# Editing a nanobody against a TerB family protein

The target was a TerB family tellurite resistance protein from a Sphingobacteriaceae bacterium: MFRKDYLQRQFEEFGKVLATILGFKKSGDMQSFENEIEKAVKTFTALELDALLKMDLESFEKMVKHNETLRPDQIKILADLFYERSFVFDKQEQAEDMKDMLSRAYFLYKRYTQELTANEFNLEVNYRLQMITEIIHQPNLQ

The starting nanobody was: DVQLQASGGGSVQAGGSLRLSCVASQNISDFYLVGWYRQVPGSQRERVALIAGRVIYYAGSVEGRFTISRDNAKNSIYLQMNNLKPEDSAVYYCRAMDYGPYWGQGTQVTVSS

Predicted structure:
Amino acid sequence: MFRKDYLQRQFEEFGKVLATILGFKKSGDMQSFENEIEKAVKTFTALELDALLKMDLESFEKMVKHNETLRPDQIKILADLFYERSFVFDKQEQAEDMKDMLSRAYFLYKRYTQELTANEFNLEVNYRLQMITEIIHQPNLQ
Amino acid sequence: DVQLQASGGGSVQAGGSLRLSCVASQNISDFYLVGWYRQVPGSQRERVALIAGRVIYYAGSVEGRFTISRDNAKNSIYLQMNNLKPEDSAVYYCRAMDYGPYWGQGTQVTVSS
Repeated sequence: MFRKDYLQRQFEEFGKVLATILGFKKSGDMQSFENEIEKAVKTFTALELDALLKMDLESFEKMVKHNETLRPDQIKILADLFYERSFVFDKQEQAEDMKDMLSRAYFLYKRYTQELTANEFNLEVNYRLQMITEIIHQPNLQ
Repeated sequence: DVQLQASGGGSVQAGGSLRLSCVASQNISDFYLVGWYRQVPGSQRERVALIAGRVIYYAGSVEGRFTISRDNAKNSIYLQMNNLKPEDSAVYYCRAMDYGPYWGQGTQVTVSS
């Protein structure tokens, strides 16, 4: 198997899965949305979503920073899934749950950018990092 | 490029109200994040109110007094400011995010005691 063909196939496979996940979100089928995210985490990263969600935020950040087994594409896939999952918290009383999930996506996206060479700048990821920062980091006016 | 035009500032006595408006040059329905920020001279620009999808975040000092809203049909973002205090005096900036942050030109709010 040539490395280029494998990566192209992985990109195409995840693209289809993400489209399915977004379709369930748009239609409001949140059970199928959650099930597909759980399956995608396992399929593409061999990790268990429930195990990742049980980690507190500090433990999750340490795991992401020190992980040596995930490839950069797998880190990006996991970040995308956590990013999309964060927006299921769409009621005002869930604002802190949304922030927690976005913080997890943030740690994964930051790690992903550290795996890029100088010529691999990813505008989408950089944009998402900025947007997440606006939501989770703010000064108070006193 | 998206251009944002902020208006509705002015001078008001403490306890008064103002409504800020920000009109975008393009359709803002796809912008996940829109908001209002403020800055006094010599300070960092600070978030006042933010809409992230359907979730709204307020600075603690304005919660209960200010209301952010958006009207996608009018490409507009609003900030209703009630029970204004002298501490609310600042230049107010609107923001929308797509591929990068877009800022409006500021509108001055001055609250006298």

Residues are numbered sequentially along each chain, not by an antibody scheme. The target site was mostly helical, with nonpolar surface from Phe87, Met98, Tyr127, Met131 and Ile135 among charged residues such as Glu84, Asp90, Lys99 and Glu134. The nanobody met it with all three CDR loops and part of its framework. All structures and binding effects here are predictions, not measurements, and may be mistaken. Each variant was compared with the reference, the best design up to that point.

1. Changing Gly100 to Ile in CDR3 greatly reduced predicted binding. Glycine had only grazed the target's Tyr127, and the variant could not be placed reliably, leaving no contacts to explain the loss. The starting design remained the reference.

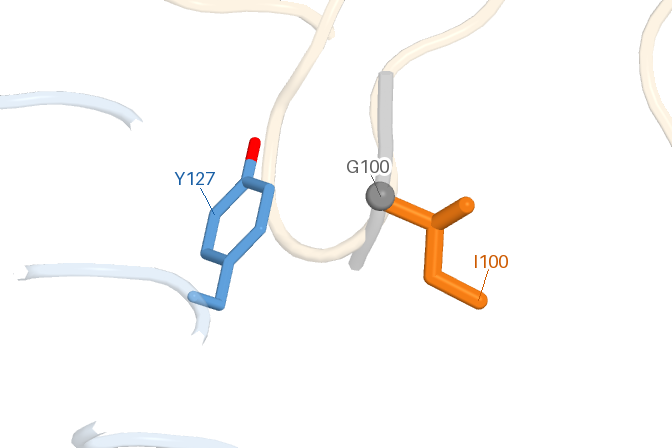
Gly100 to Ile, overlaid on the earlier pose beside target Tyr127, with the old side chain gray, the new one orange and the target blue. Here and below, any dashes link polar atoms that lie close in one sampled model; the discussion ignores those that don't recur across predictions.

2. Tyr32 to Lys in CDR1, together with Tyr99 to Asn in CDR3, greatly improved predicted binding. Tyr32 had rested on the target's Phe87. Lysine kept that contact, added Tyr83 and Met131, and formed a salt bridge with Glu84, despite the target's nearby Lys25. Its long hydrocarbon stem and charged tip plausibly suited this mixed surface. Asn99 made only glancing contact, though this variant alone could not separate the edits. Both were carried forward.

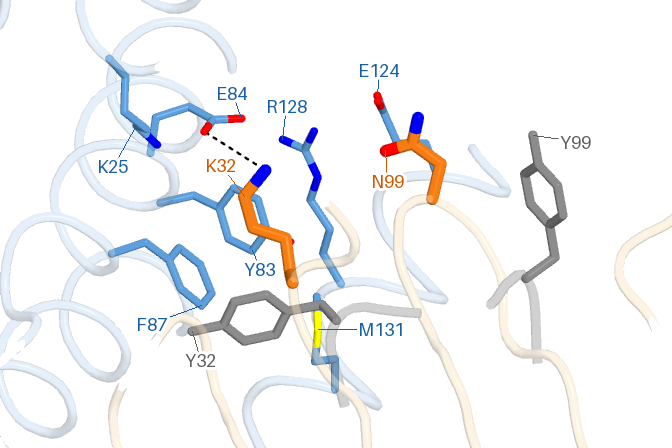
Tyr32 to Lys and Tyr99 to Asn, with target Lys25, Tyr83, Glu84, Phe87, Glu124, Arg128 and Met131.

3. A variant combining Tyr57 to Asn in CDR2 with Met97 to Phe in CDR3 was inferior by the score. Tyr57 had lain against the target's Ala95, Met98, Lys99 and Ile135 and hydrogen-bonded to the Ala95 backbone. Asparagine instead bonded to the backbone of Glu134 and Ile135, while Phe97 kept methionine's target partners, Tyr127 and Met131. Lost packing at position 57 may have been the cost, and neither edit was kept.

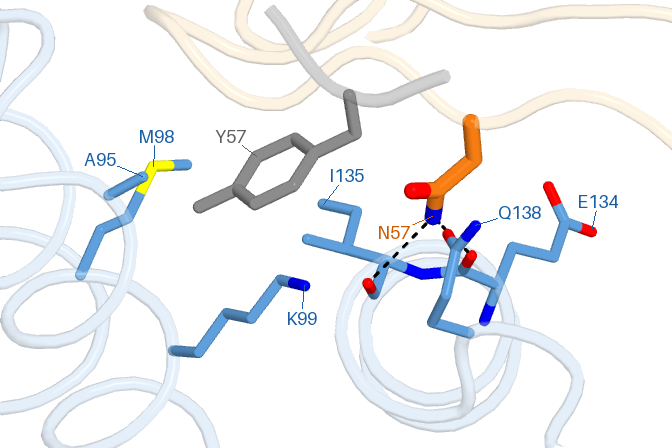
Tyr57 to Asn, with target Ala95, Met98, Lys99, Glu134 and Ile135.

4. Asp30 to Gln in CDR1 and Ala52 to Pro in CDR2 left predicted binding essentially unchanged. Glutamine gave up a salt bridge with the target's Lys26, while proline reached Met98 as well as alanine's partner, Ile135. The effects may have cancelled, or both may have been small. The reference stood.

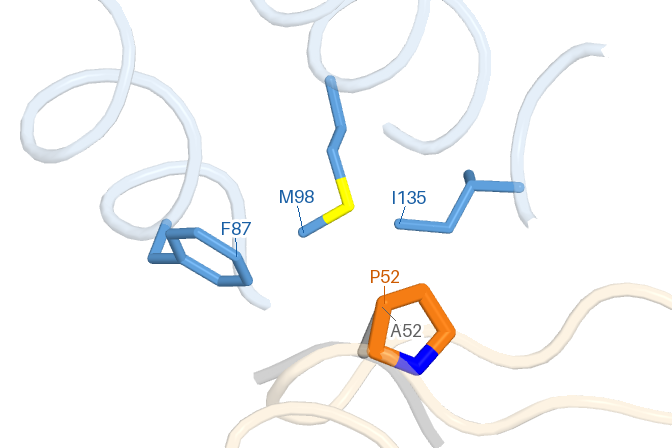
Ala52 to Pro, with target Phe87, Met98 and Ile135.

5. Predicted binding was sharply reduced by Leu33 to Glu in CDR1. Leucine had sat against the target's Met131 and Ile135. Glutamate held only Met131 and brought a negative charge close to Glu134. Repulsion and poorer hydrophobic contact probably both contributed, and the edit was dropped.

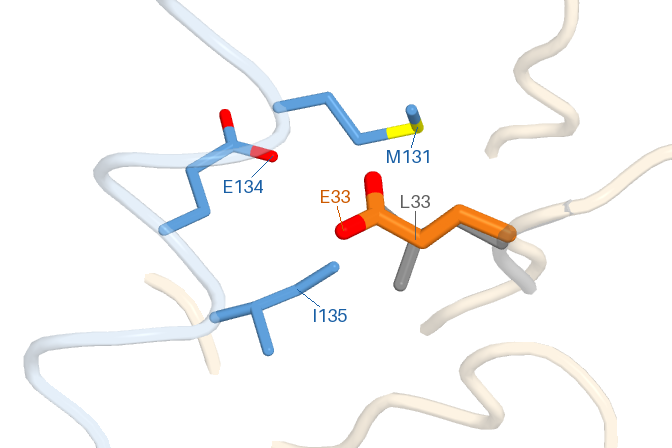
Leu33 to Glu, with target Met131, Glu134 and Ile135.

6. Pairing Leu33 to Phe with Ala52 to Ile reduced predicted binding. Phenylalanine still met the target's Met131 and Ile135, and isoleucine added Met98, but the binder's Met97 lost contact with target Tyr127. The contacts offered no clear cause, although two larger side chains around Ile135 might have crowded the fit. Neither was retained.

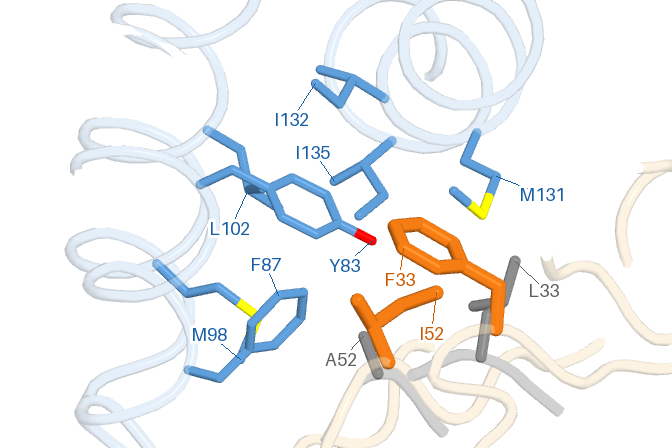
Leu33 to Phe and Ala52 to Ile, with target residues including Met98, Met131 and Ile135.

7. Tyr57 to Ser, made alone, was inferior by the score. Serine touched the target's Gln138 but gave up all of tyrosine's contacts, including those with Ala95 and Lys99. A short polar side chain apparently could not cover that stretch of helix, so the reference stayed.

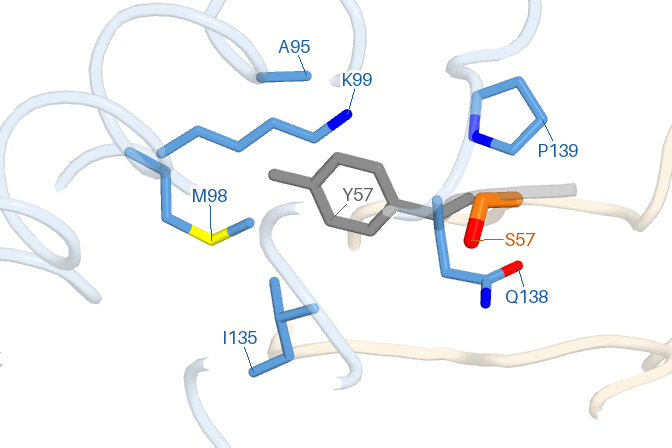
Tyr57 to Ser, with target Ala95, Met98, Lys99, Ile135 and Gln138.

8. Tyr57 to Leu improved predicted binding. Of tyrosine's target partners, leucine kept only Lys99. Elsewhere, the binder's Ala52 gained contact with Met98, its Met97 reached Gln130, and its Val55 traded Asp90 for Phe89. A compact hydrophobic residue may have preserved packing along the Lys99 stem while letting CDR2 settle differently. This variant became the reference.

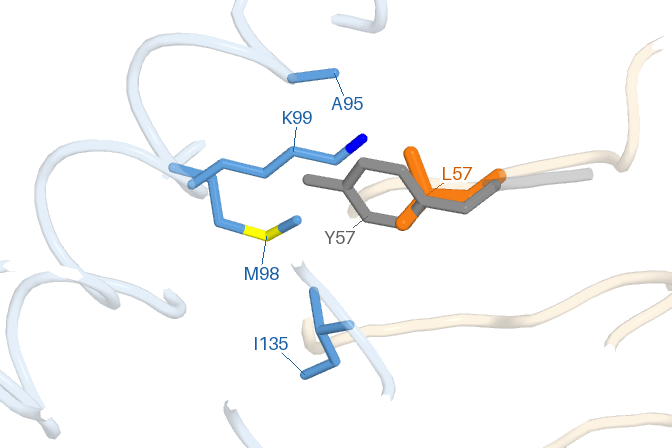
Tyr57 to Leu, with target Ala95, Met98, Lys99 and Ile135.

9. With Lys32 to Leu in CDR1, predicted binding was greatly reduced. Leucine still lay against the target's Tyr83 and Phe87, but the Glu84 salt bridge and the Met131 contact disappeared. Covering the aromatic rings seemed insufficient, and lysine stayed.

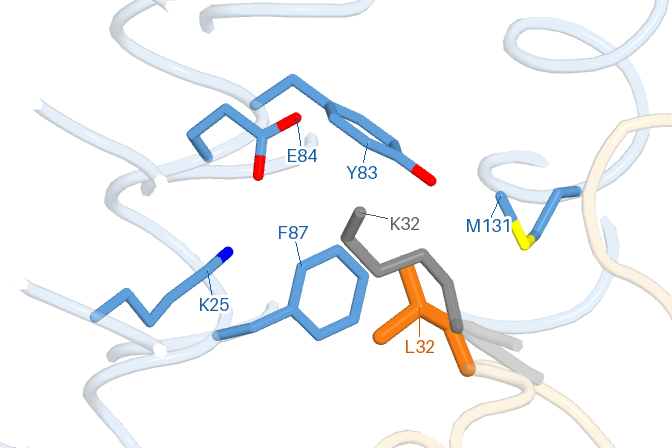
Lys32 to Leu, with target Lys25, Tyr83, Glu84, Phe87 and Met131.

10. Lys32 to Val, combined with Ile56 to Leu in CDR2, proved inferior by the score. Valine retained the target's Phe87 and Met131 but lost Tyr83 and the salt bridge. Leu56 preserved a backbone hydrogen bond to target Gln92 and added packing against it. Any benefit there was probably outweighed at position 32, and both edits were set aside.

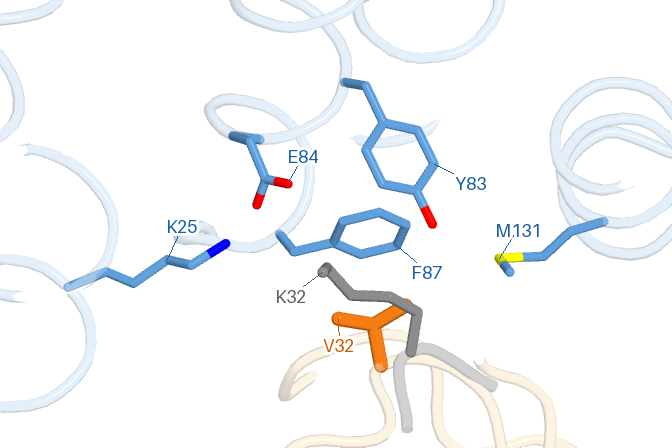
Lys32 to Val, with target Lys25, Tyr83, Glu84, Phe87 and Met131.

11. The variant carrying Lys32 to Leu and Leu57 to Ser was far inferior by the score. Leu32 touched the target's Phe87 and Met131 but could not pair with Glu84. Ser57 left target Lys99 for a hydrogen bond with Gln138 and contact with Leu141, while the binder's Arg47 lost its hold on Gln138. Both new residues had also fared poorly alone, and neither was kept.

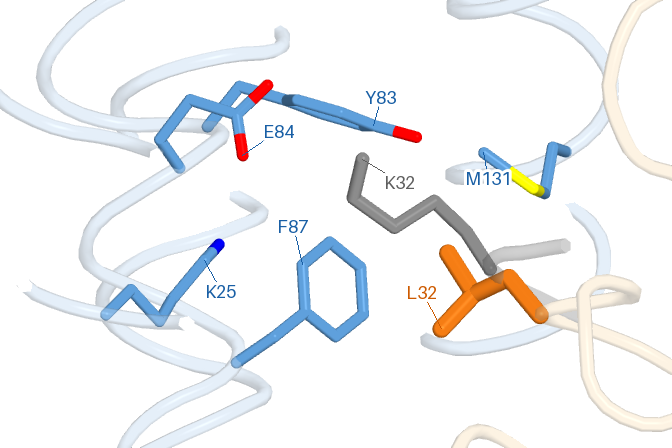
Lys32 to Leu, shown among target Lys25, Tyr83, Glu84, Phe87 and Met131.

12. After Ile56 to Thr and Asn99 to Tyr, predicted binding was about the same. Threonine added a hydrogen bond to the target's Gln92 alongside the backbone one, and the restored tyrosine leaned on target Glu124 where asparagine had only brushed Tyr127. Unless the edits offset each other, position 99 had probably contributed little in variant 2. The reference was retained.

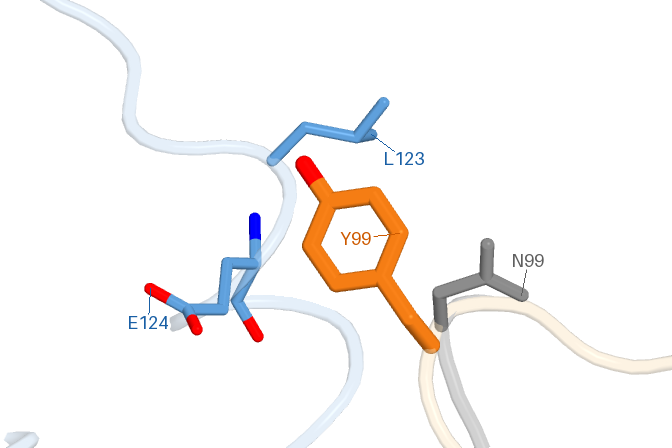
Asn99 to Tyr, with target Leu123 and Glu124.

13. Gly100 to His in CDR3 was superior by the score. Histidine rested against the target's Tyr127, which glycine had hardly reached, and the binder's framework Arg47 moved its hydrogen bond from Gln138 to the Ile135 backbone. A flat ring may suit Tyr127 and this loop better than the branched isoleucine of variant 1, although that was tried in an earlier background. The edit was carried forward.

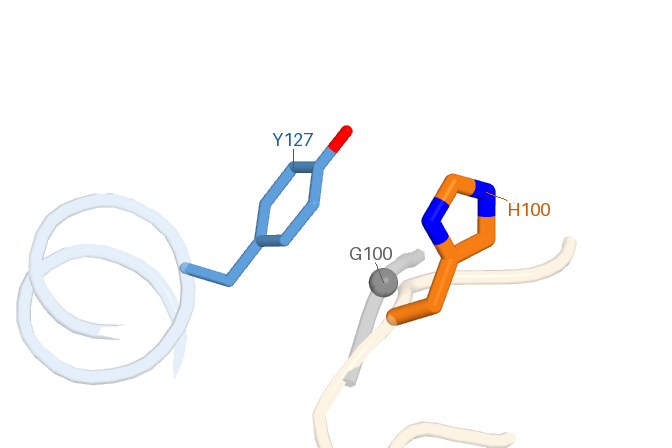
Gly100 to His, with target Tyr127.

14. Arg54 to Lys in CDR2 made no appreciable difference to predicted binding. Lysine stayed against the target's loop residue Asp90 without arginine's salt bridge, suggesting that this charge pair mattered little. Arginine was kept.

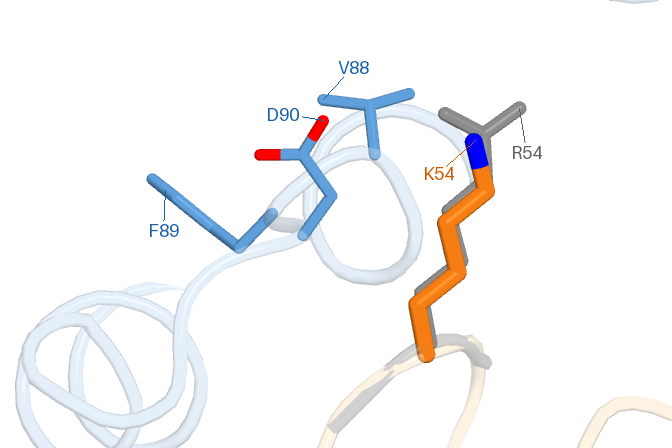
Arg54 to Lys, with target Val88, Phe89 and Asp90.

15. Reverting Lys32 to Tyr greatly reduced predicted binding. Tyrosine covered the target's Tyr83, Phe87 and Met131 and even hydrogen-bonded to Glu84, but could form no salt bridge. This single edit pointed to the positive charge as the likely source of the gain in variant 2, and lysine remained.

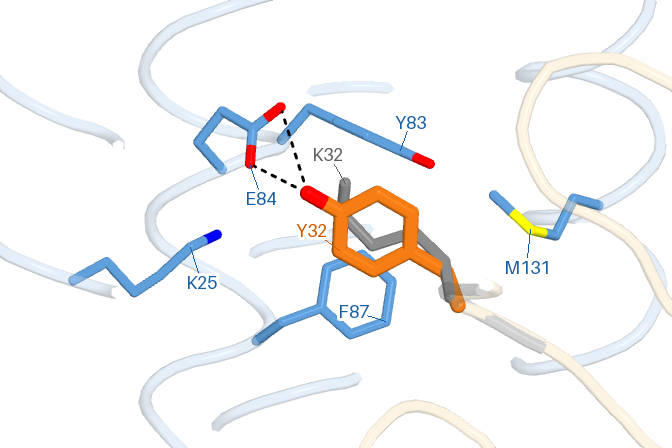
Lys32 to Tyr, with target Lys25, Tyr83, Glu84, Phe87 and Met131.

The best design was variant 13, which carried Tyr32 to Lys, Tyr57 to Leu, Tyr99 to Asn and Gly100 to His. Its interface was modelled with confidence, and its predicted binding was greatly improved over the start.

Its sequence was: DVQLQASGGGSVQAGGSLRLSCVASQNISDFKLVGWYRQVPGSQRERVALIAGRVILYAGSVEGRFTISRDNAKNSIYLQMNNLKPEDSAVYYCRAMDNHPYWGQGTQVTVSS

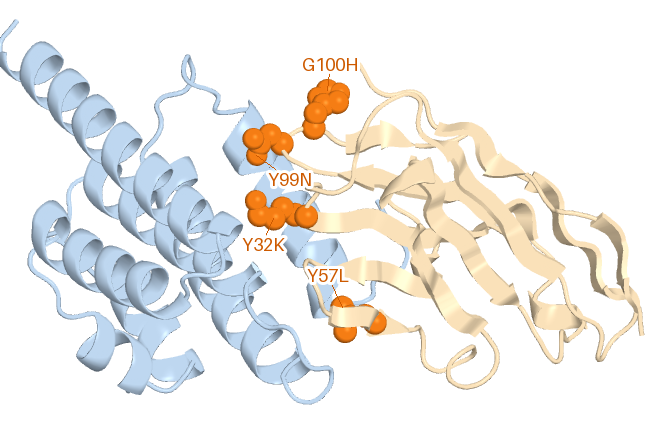
The final complex, with the target pale blue, the nanobody pale orange and side chains that differ from the start as orange spheres.

Above all, the predictions favored lysine at binder position 32, pairing with the target's Glu84 while lying across Tyr83, Phe87 and Met131. They also favored leucine at 33 against Met131 and Ile135, leucine at 57 against Lys99, and histidine at 100 against Tyr127. The binder's Tyr37 and Arg95 engaged target Glu134 in the final model but were never varied, while positions 54, 56 and 99 appeared more tolerant. The predictions disfavored uncharged replacements at 32, an acid at 33, short polar residues at 57, isoleucine at 100, and enlarging 33 and 52 together.